# Mutating a minibinder against nucleoid-associated protein ENW23_12820

Target, nucleoid-associated protein ENW23_12820 from Verrucomicrobiota: MSSLGKLVKQATRIQRQMEAVQEQLANLTVEASSGGGVVKAVAKCNGTLLSIKIDPQVINPSEPQLLEDLVLAAVNAVLEKASEVSKAEMAKVTGGLPFPGLM

Starting binder, 91 residues: DDITLDEMDRLVAGNRRVNRSMIANFEGRIAFRKALGRRLRGLSEAERRTSEENLAFLEEMLAMFQAAARFFLPIFEEVQRQMRAEAAASS

Backbone model:
């Protein structure tokens, strides 16, 4: 067996694993909230925001900055959760290295 | 043990598709996270550290797929080209 053949074979296996993780992350969702639950955000673990739900009691045209702050906080929290799941799932495939078997 | 031309074709096509898709995804996530960071105020030290670590993860992933597209994909494409030339010479 050639060393190039071994490299290509290992690369094929890693590629299949990466495609599976991409699909898994796209099918995993996380949610977070801000303001004690008045703004809720949902995202896929691949980083795509799915929805934002805002309690009407915090919608005040005279104080738009409150709503902006609540939305930013909810979005940040849900993206942080998505990143943690993504990091954990990618680590399973890579063993914690950027490109195992090619180092 | 030897890879077939069909398997090589699937490897090259899949690698190109995955690299392109992942590069675009991580570029968008990085850009959005940087824009969000400019708007966030009042983060605790722990929250700031977590945000920096998550941004570093995204940048590391982008670099990994850029390196794959720059250095490894052309190697696989050259192997594919040689295998196709051998197959054509045999027919």
């Amino acid at each position: 067996m050639s060393s190039l053949g071994k490299l290509v074979k290992q690369a094929t296996r890693i590629q299949r694993q990466m495609e599976a993780v991409q699909e898994q992350l796209a099918n995993l969702t996380v949610e977070a909230s801000s303001g004690g639950g008045v703004v809720k955000a949902v995202a896929k673990c691949n980083g795509t925001l799915l929805s934002i739900k805002i309690d009407p009691q915090v919608i005040n045209p005279s104080e738009p900055q409150l709503l902006e702050d609540l939305v930013l906080a909810a979005v940040n929290a849900v993206l942080e959760k998505a990143s943690e799941v993504s990091k954990a799932e990618m680590a399973k495939v890579t063993g914690g290295l950027p490109f195992p078997g090619l180092m | 043990d030897d890879i077939t031309l069909d398997e090589m074709d699937r490897l090259v096509a899949g690698n190109r598709r995955v690299n392109r898709s992942m590069i675009a995804n991580f570029e968008g996530r990085i850009a959005f996270r940087k824009a969000l960071g400019r708007r966030l105020r009042g983060l605790s030290e722990a929250e700031r550290r977590t945000s920096e670590e998550n941004l570093a993860f995204l940048e590391e992933m982008l670099a990994m797929f850029q390196a794959a597209a720059r250095f490894f994909l052309p190697i696989f494409e050259e192997v594919q080209r040689q295998m196709r030339a051998e197959a054509a010479a045999s027919s």

The binder lays two helices across the target. The site takes in a target helix running from Leu4 to Gln22, a loop at Asn46 and Gly47, a helical stretch from Leu72 to Met90, and a tail bearing Phe99 and Leu102. All structures and outcomes here are computed predictions, and none is confirmed by experiment. Every mutation is made in the binder, starting from the best design so far, called the current lead.

## 1. Position 22

What does arginine in place of Met22 do to the starting design?

Result: Computed binding is about the same, and the starting design remains the current lead. In the binder's first helix, methionine rests against target Gln22, whereas arginine forms a salt bridge with target Glu19. The pose shifts, and contacts gained elsewhere may be offset by those lost.

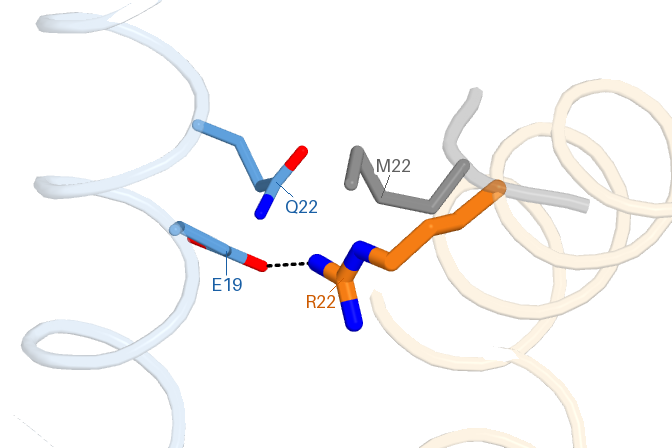
Arginine (orange) in place of Met22 (gray), with target Glu19 and Gln22 in blue. In every panel, a dashed line is a polar contact in that particular model; the text goes by what most predictions agree on, which may be fewer bonds.

## 2. Position 18

How does the design fare with leucine in place of Val18?

Result: The mutant ranks higher and becomes the current lead. Both side chains reach from the first helix to target Glu19. Binder Asn15 gains a hydrogen bond to target Gln15, while binder Arg17 loses its salt bridge to target Glu19. These contacts give no clear explanation, though leucine's longer reach and greater preference for helices may help.

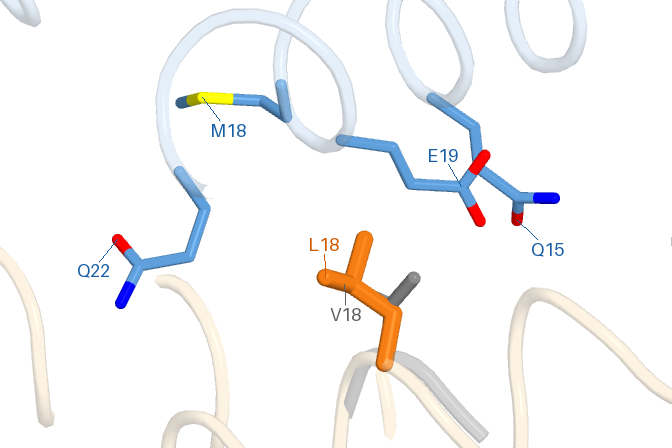
Leucine in place of Val18, near target Gln15, Met18, Glu19 and Gln22.

## 3. Position 18

What follows from proline in place of Leu18?

Result: Computed binding goes down, so leucine stays. Proline keeps no stable contact with target Glu19 or its neighbors, and the backbone hydrogen bond between binder Asn15 and target Gln15 disappears. Lacking an amide hydrogen, proline probably disturbs this stretch of helix.

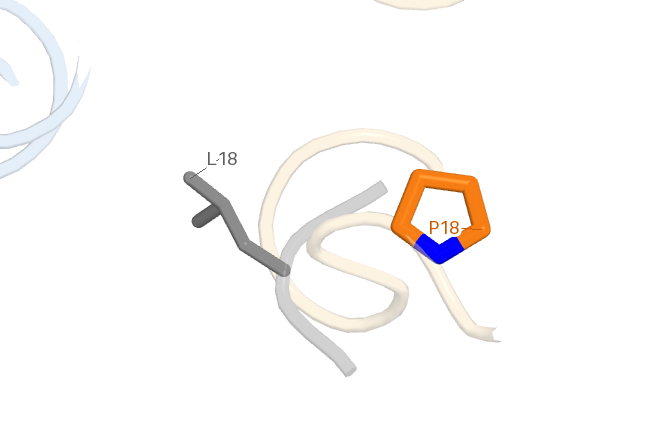
Proline in place of Leu18, with the previous binder laid onto the new pose.

## 4. Position 64

Does phenylalanine in place of Met64 alter the ranking?

Result: The ranking hardly moves, and Met64 is kept. Either residue in this second-helix position lies against target Met18 and Phe99, suggesting that the patch accepts a flexible hydrophobic chain and a ring about equally.

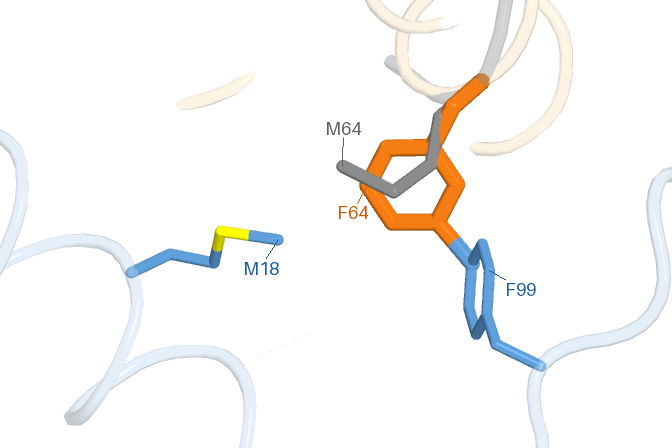
Phenylalanine in place of Met64, beside target Met18 and Phe99.

## 5. Positions 22, 40, 72 and 76

What happens with alanine in place of Met22, tyrosine in place of Leu40, leucine in place of Phe72 and isoleucine in place of Phe76?

Result: The mutant ranks far lower and is dropped. In the current lead, Met22 meets target Gln22, and the loop residue Leu40 meets target Asn76. On the second helix, Phe72 touches target Leu102, and Phe76 covers target Val8 and Ala11. The mutant cannot be placed reliably on the target. Shrinking several hydrophobic side chains may cost packing, but no single mutation can be blamed.

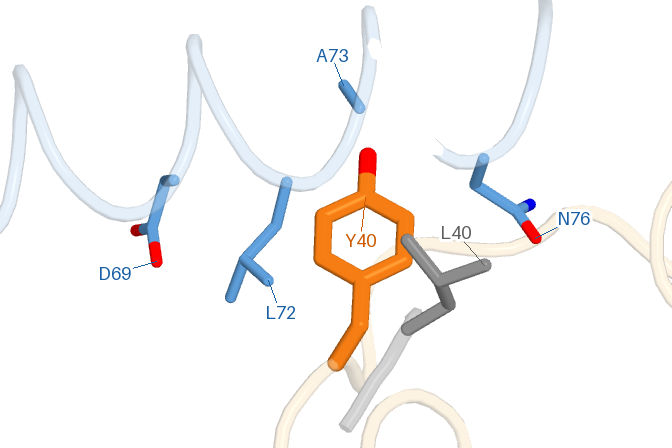
Tyrosine in place of Leu40, near target Asp69, Leu72, Ala73 and Asn76.

## 6. Position 2

What is the effect of glutamate in place of Asp2?

Result: Predicted binding holds level, and the mutation is not kept. Aspartate, in the binder's opening loop, has no lasting target contact, and glutamate only grazes target Lys9. Binder Glu7 gains a salt bridge to that lysine, while binder Leu18 loses target Glu19. Lengthening this peripheral acidic side chain seems to matter little.

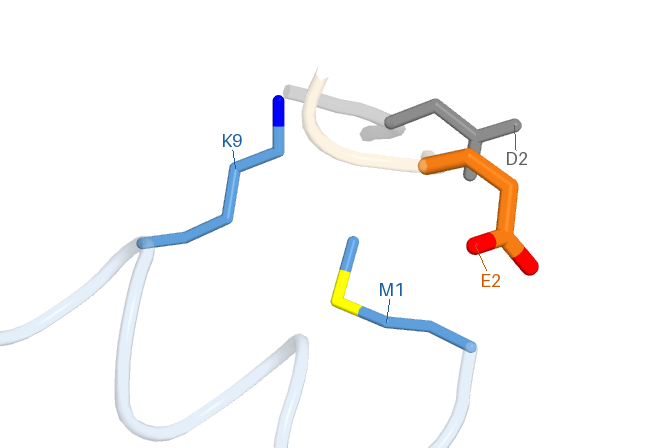
Glutamate in place of Asp2, with target Met1 and Lys9.

## 7. Position 58

Where does a mutant with phenylalanine in place of Leu58 rank?

Result: It ranks higher and takes over as the current lead. From the second helix, leucine only brushes target Ser83, while the ring settles against target Ser83 and Ser86, whose small side chains plausibly leave it room. Elsewhere, binder Leu18 moves from target Glu19 to Gln15 and Met18, and binder Ser21 gains a hydrogen bond to target Gln22, so the benefit may be partly indirect.

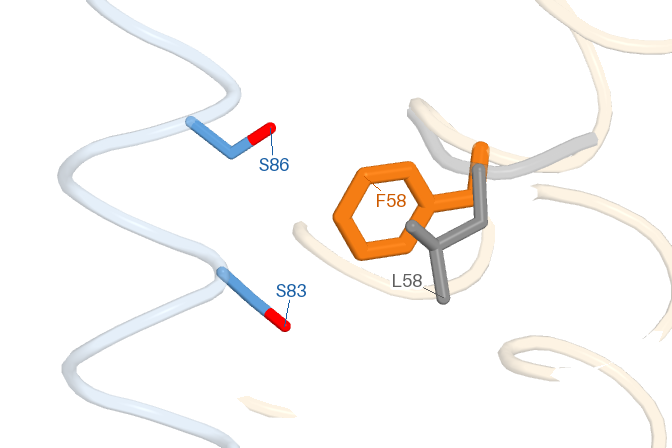
Phenylalanine in place of Leu58, beside target Ser83 and Ser86.

## 8. Position 57

How does computed binding respond to tryptophan in place of Phe57?

Result: It goes up, and Trp57 is carried forward. Phenylalanine contacts target Lys87 and Met90, and tryptophan extends that coverage to target Ser86. The broader ring probably suits the nonpolar surface formed by methionine and the lysine's carbon chain. Binder Asn15 also regains a hydrogen bond to target Gln15.

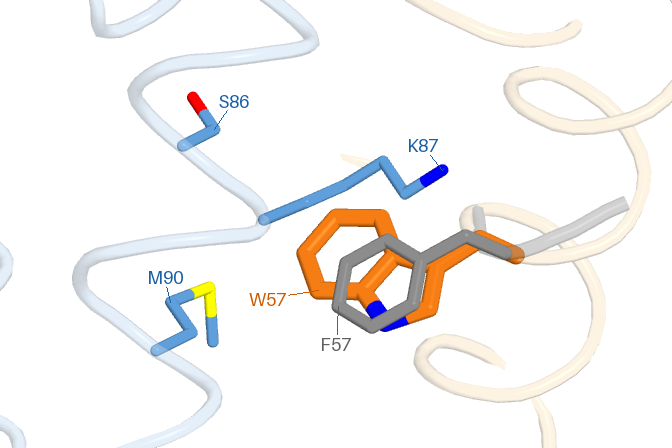
Tryptophan in place of Phe57, with target Ser86, Lys87 and Met90.

## 9. Positions 11, 21, 43 and 65

What comes of glycine in place of Leu11, alanine in place of Ser21, phenylalanine in place of Leu43 and leucine in place of Phe65?

Result: The combination is predicted to diminish binding sharply and is set aside. Beforehand, Leu11 nestles among target Val8, Ala11 and Thr12, Ser21 hydrogen-bonds to target Gln22, Leu43 skims target Asn76, and Phe65 meets target Met18. No dependable complex emerges for the mutant. Glycine removes a packing side chain and alanine removes a hydroxyl, but the individual effects cannot be separated.

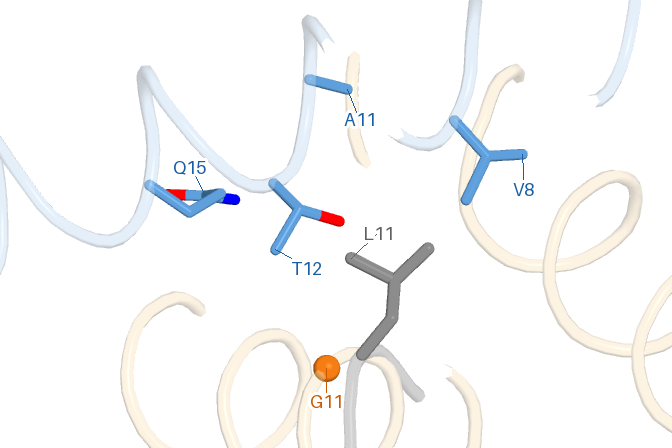
Glycine in place of Leu11, near target Val8, Ala11, Thr12 and Gln15.

## 10. Position 29

What does alanine in place of Arg29 do?

Result: Computed binding goes down steeply, and the current lead stands. From the first helix, arginine lies against target Asn46 and hydrogen-bonds to its backbone and to target Ser86. With alanine, the binder's placement becomes uncertain. A methyl group cannot span this gap, which suggests that arginine anchors the binder between the target's loop and helix.

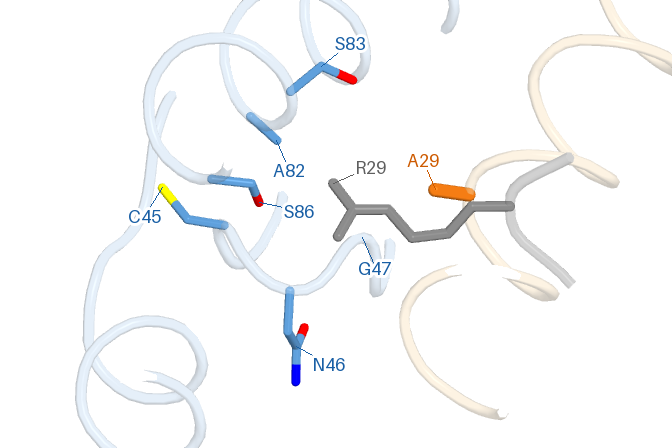
Alanine in place of Arg29, laid onto the earlier design's pose, with target residues including Asn46, Gly47 and Ser86.

## 11. Position 29

How does tyrosine in place of Arg29 compare with the current lead?

Result: It ranks far lower, so arginine stays. The model finds no trustworthy arrangement to replace arginine's contacts with target Asn46 and Ser86. Bulk and a hydroxyl appear insufficient, perhaps because a rigid ring cannot mimic a flexible chain with a charged tip.

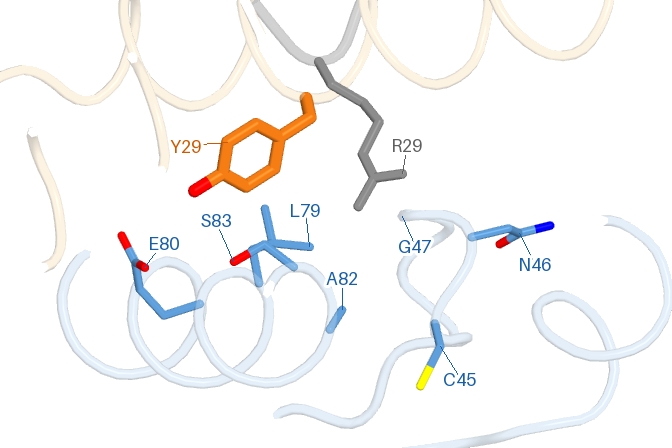
Tyrosine in place of Arg29, with target residues including Asn46, Gly47, Leu79 and Ser83.

## 12. Positions 11, 18, 53 and 67

What is predicted for serine in place of Leu11, arginine in place of Leu18, aspartate in place of Glu53 and arginine in place of Ala67?

Result: Computed binding falls a long way, and none of these mutations is kept. In the current lead, Leu11 covers target Val8, Ala11 and Thr12, and Leu18 meets target Gln15 and Met18, while binder Glu53 and Ala67 have no regular target partners. The mutant's pose is unresolved. Making both leucines polar is a plausible cause, although neither mutation is tested alone.

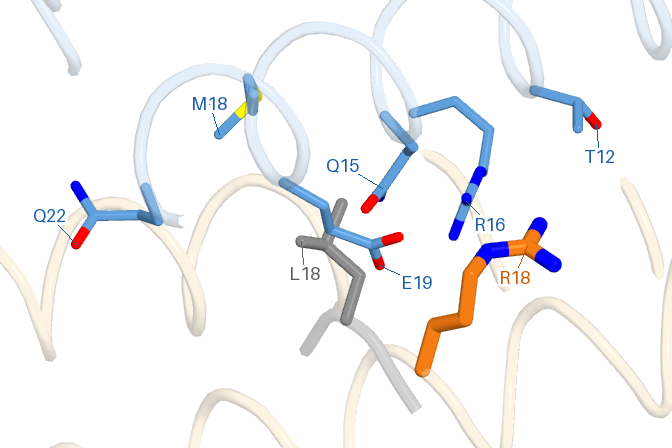
Arginine in place of Leu18, with target residues including Gln15, Arg16, Met18 and Glu19.

## 13. Positions 8, 14, 29 and 57

How does the design fare with isoleucine in place of Met8, glutamine in place of Gly14, histidine in place of Arg29 and threonine in place of Trp57?

Result: This mutant ranks far below the current lead and is discarded. Originally, Met8 touches target Val8, Gly14 grazes target Gln15 and Glu19, Arg29 links target Asn46 and Ser86, and Trp57 covers target Ser86, Lys87 and Met90. The new contacts are too uncertain to read. Losing Arg29 could be enough, judging by its single mutants, but the other mutations may contribute.

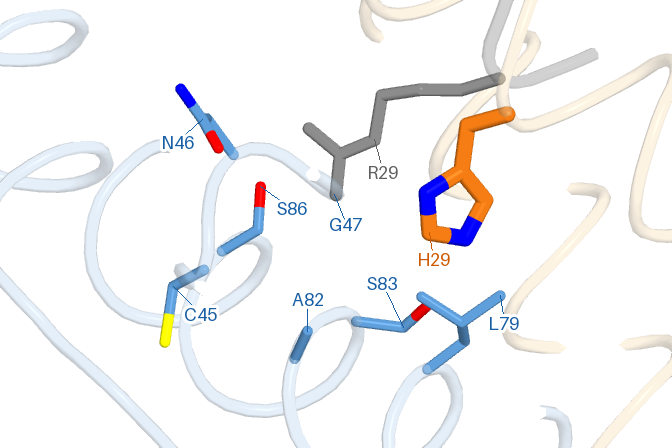
Histidine in place of Arg29, with target residues including Asn46, Gly47, Ser83 and Ser86.

## 14. Position 75

What happens with phenylalanine in place of Ile75?

Result: The mutation is predicted to boost binding and joins the current lead. Isoleucine, late in the second helix, makes no consistent target contact, whereas phenylalanine reaches target Leu4 and Leu7. Covering these hydrophobic residues apparently outweighs the lost contact between binder Leu11 and target Thr12.

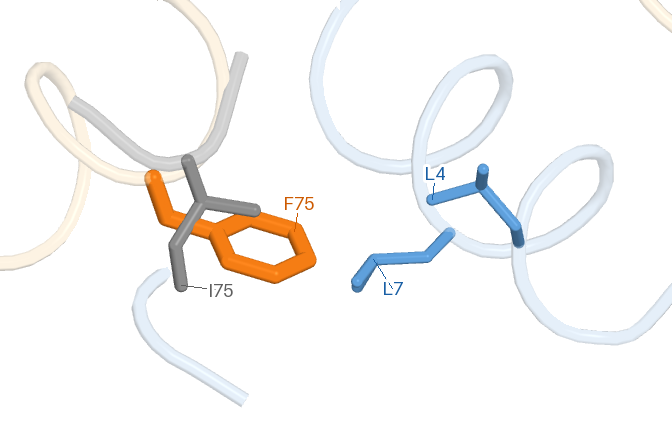
Phenylalanine in place of Ile75, beside target Leu4 and Leu7.

## 15. Position 39

What is the effect of glutamine in place of Arg39?

Result: Computed binding is essentially unchanged, and Arg39 remains. At the end of the first helix, either side chain makes only glancing contact with target Leu72, so the charge seems dispensable here. Binder Leu18 regains contact with target Glu19 without evident benefit.

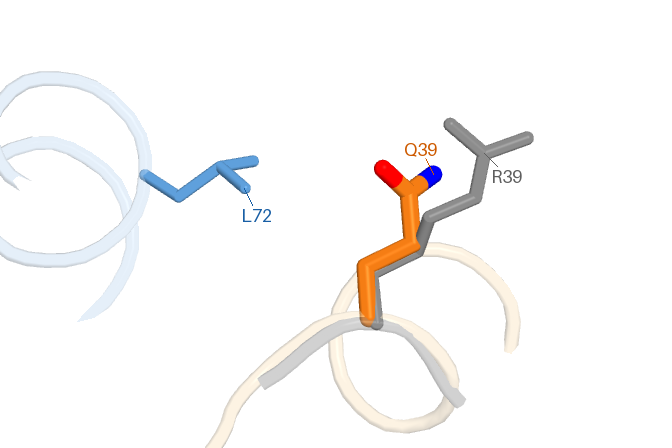
Glutamine in place of Arg39, near target Leu72.

## 16. Positions 9, 11, 58 and 64

What comes of asparagine in place of Asp9, phenylalanine in place of Leu11, methionine in place of Phe58 and phenylalanine in place of Met64?

Result: Computed binding goes up, and all four mutations enter the current lead. Where Leu11 meets target Val8 and Ala11, Phe11 also reaches target Thr12 and Gln15. Binder position 9 stays out of the interface, Met58 touches target Ser83 more lightly than the ring it replaces, and position 64 trades target Phe99 for a faint contact with target Leu97. Binder Arg29 gains target Gly47, and binder Phe76 gains target Leu4. The wider coverage by Phe11 is one possible explanation, but the gain belongs to the set.

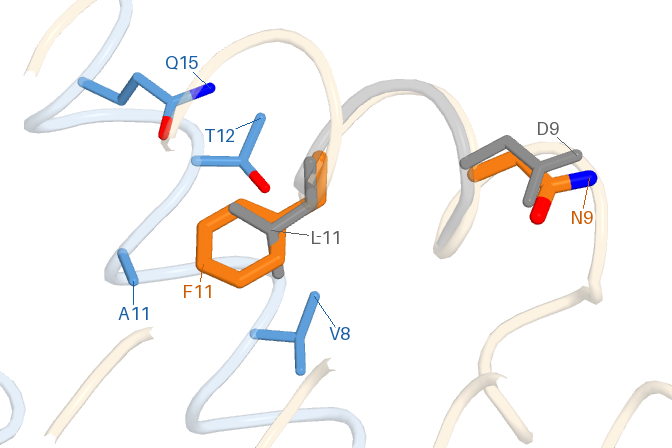
Phenylalanine in place of Leu11 and asparagine in place of Asp9, with target Val8, Ala11, Thr12 and Gln15.

## 17. Position 32

Where does a mutant with methionine in place of Phe32 rank?

Result: It roughly ties with the current lead, which keeps Phe32. The first-helix ring rests on target Val75 and Leu79, while methionine just brushes Leu79. Other contacts also lapse, including that of binder Leu36 with target Leu72. The contacts do not explain why the ranking holds.

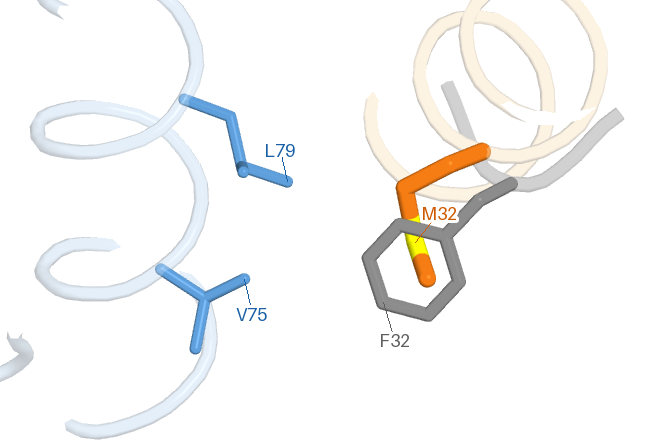
Methionine in place of Phe32, near target Val75 and Leu79.

## 18. Position 3

How does computed binding respond to phenylalanine in place of Ile3?

Result: It stays much the same, and Ile3 is retained. In the opening loop, isoleucine contacts target Gly5 and Val8, and the ring adds target Leu4. Although some other contacts form, binder Phe76 loses target Leu4 and binder Phe11 loses target Val8, so the ring may be competing for surface already covered.

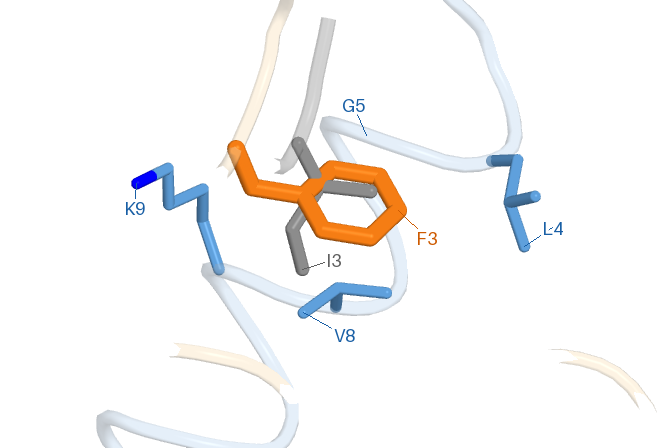
Phenylalanine in place of Ile3, with target Leu4, Gly5, Val8 and Lys9.

## The top-ranked design

The best design overall is mutant 16: DDITLDEMNRFVAGNRRLNRSMIANFEGRIAFRKALGRRLRGLSEAERRTSEENLAWMEEMLAFFQAAARFFLPFFEEVQRQMRAEAAASS

It ranks far higher than the start, and its interface is predicted with confidence. It differs from the start by Asn9, Phe11, Leu18, Trp57, Met58, Phe64 and Phe75.

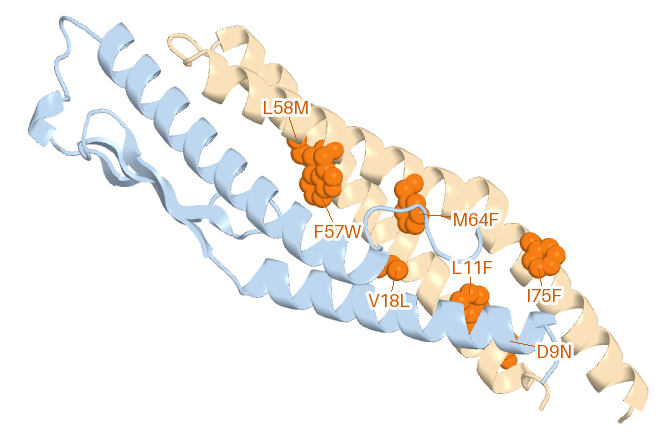
The final complex, with the target in pale blue, the binder in pale orange and side chains that differ from the start as orange spheres.

## What this target wants from a binder

The predictions favor hydrophobic coverage of the target's first helix. Binder Phe75 and Phe76 cover the area around target Leu4, binder Phe11 spans target Val8 to Gln15, and binder Leu18 meets target Gln15 and Met18. Of these, Leu18 and Phe75 have support from single mutants. Across the site, a broad aromatic at binder position 57 suits target Ser86, Lys87 and Met90. Phenylalanine at 58 helps on its own, although the best design carries methionine there.

At the target's Asn46 loop, the predictions strongly favor the long, charged side chain of binder Arg29. The best design also keeps polar links from binder Asn15, Ser21 and Arg33 to target Gln15, Gln22 and Glu80, respectively, though none is tested alone.

The predictions argue against replacing Arg29, putting proline at binder position 18, or making several hydrophobic contact residues smaller or polar at once. They are largely indifferent to the single mutations tried at binder positions 2, 3, 22, 32, 39 and 64. Added bulk appears most useful where it extends the binder's coverage of the target.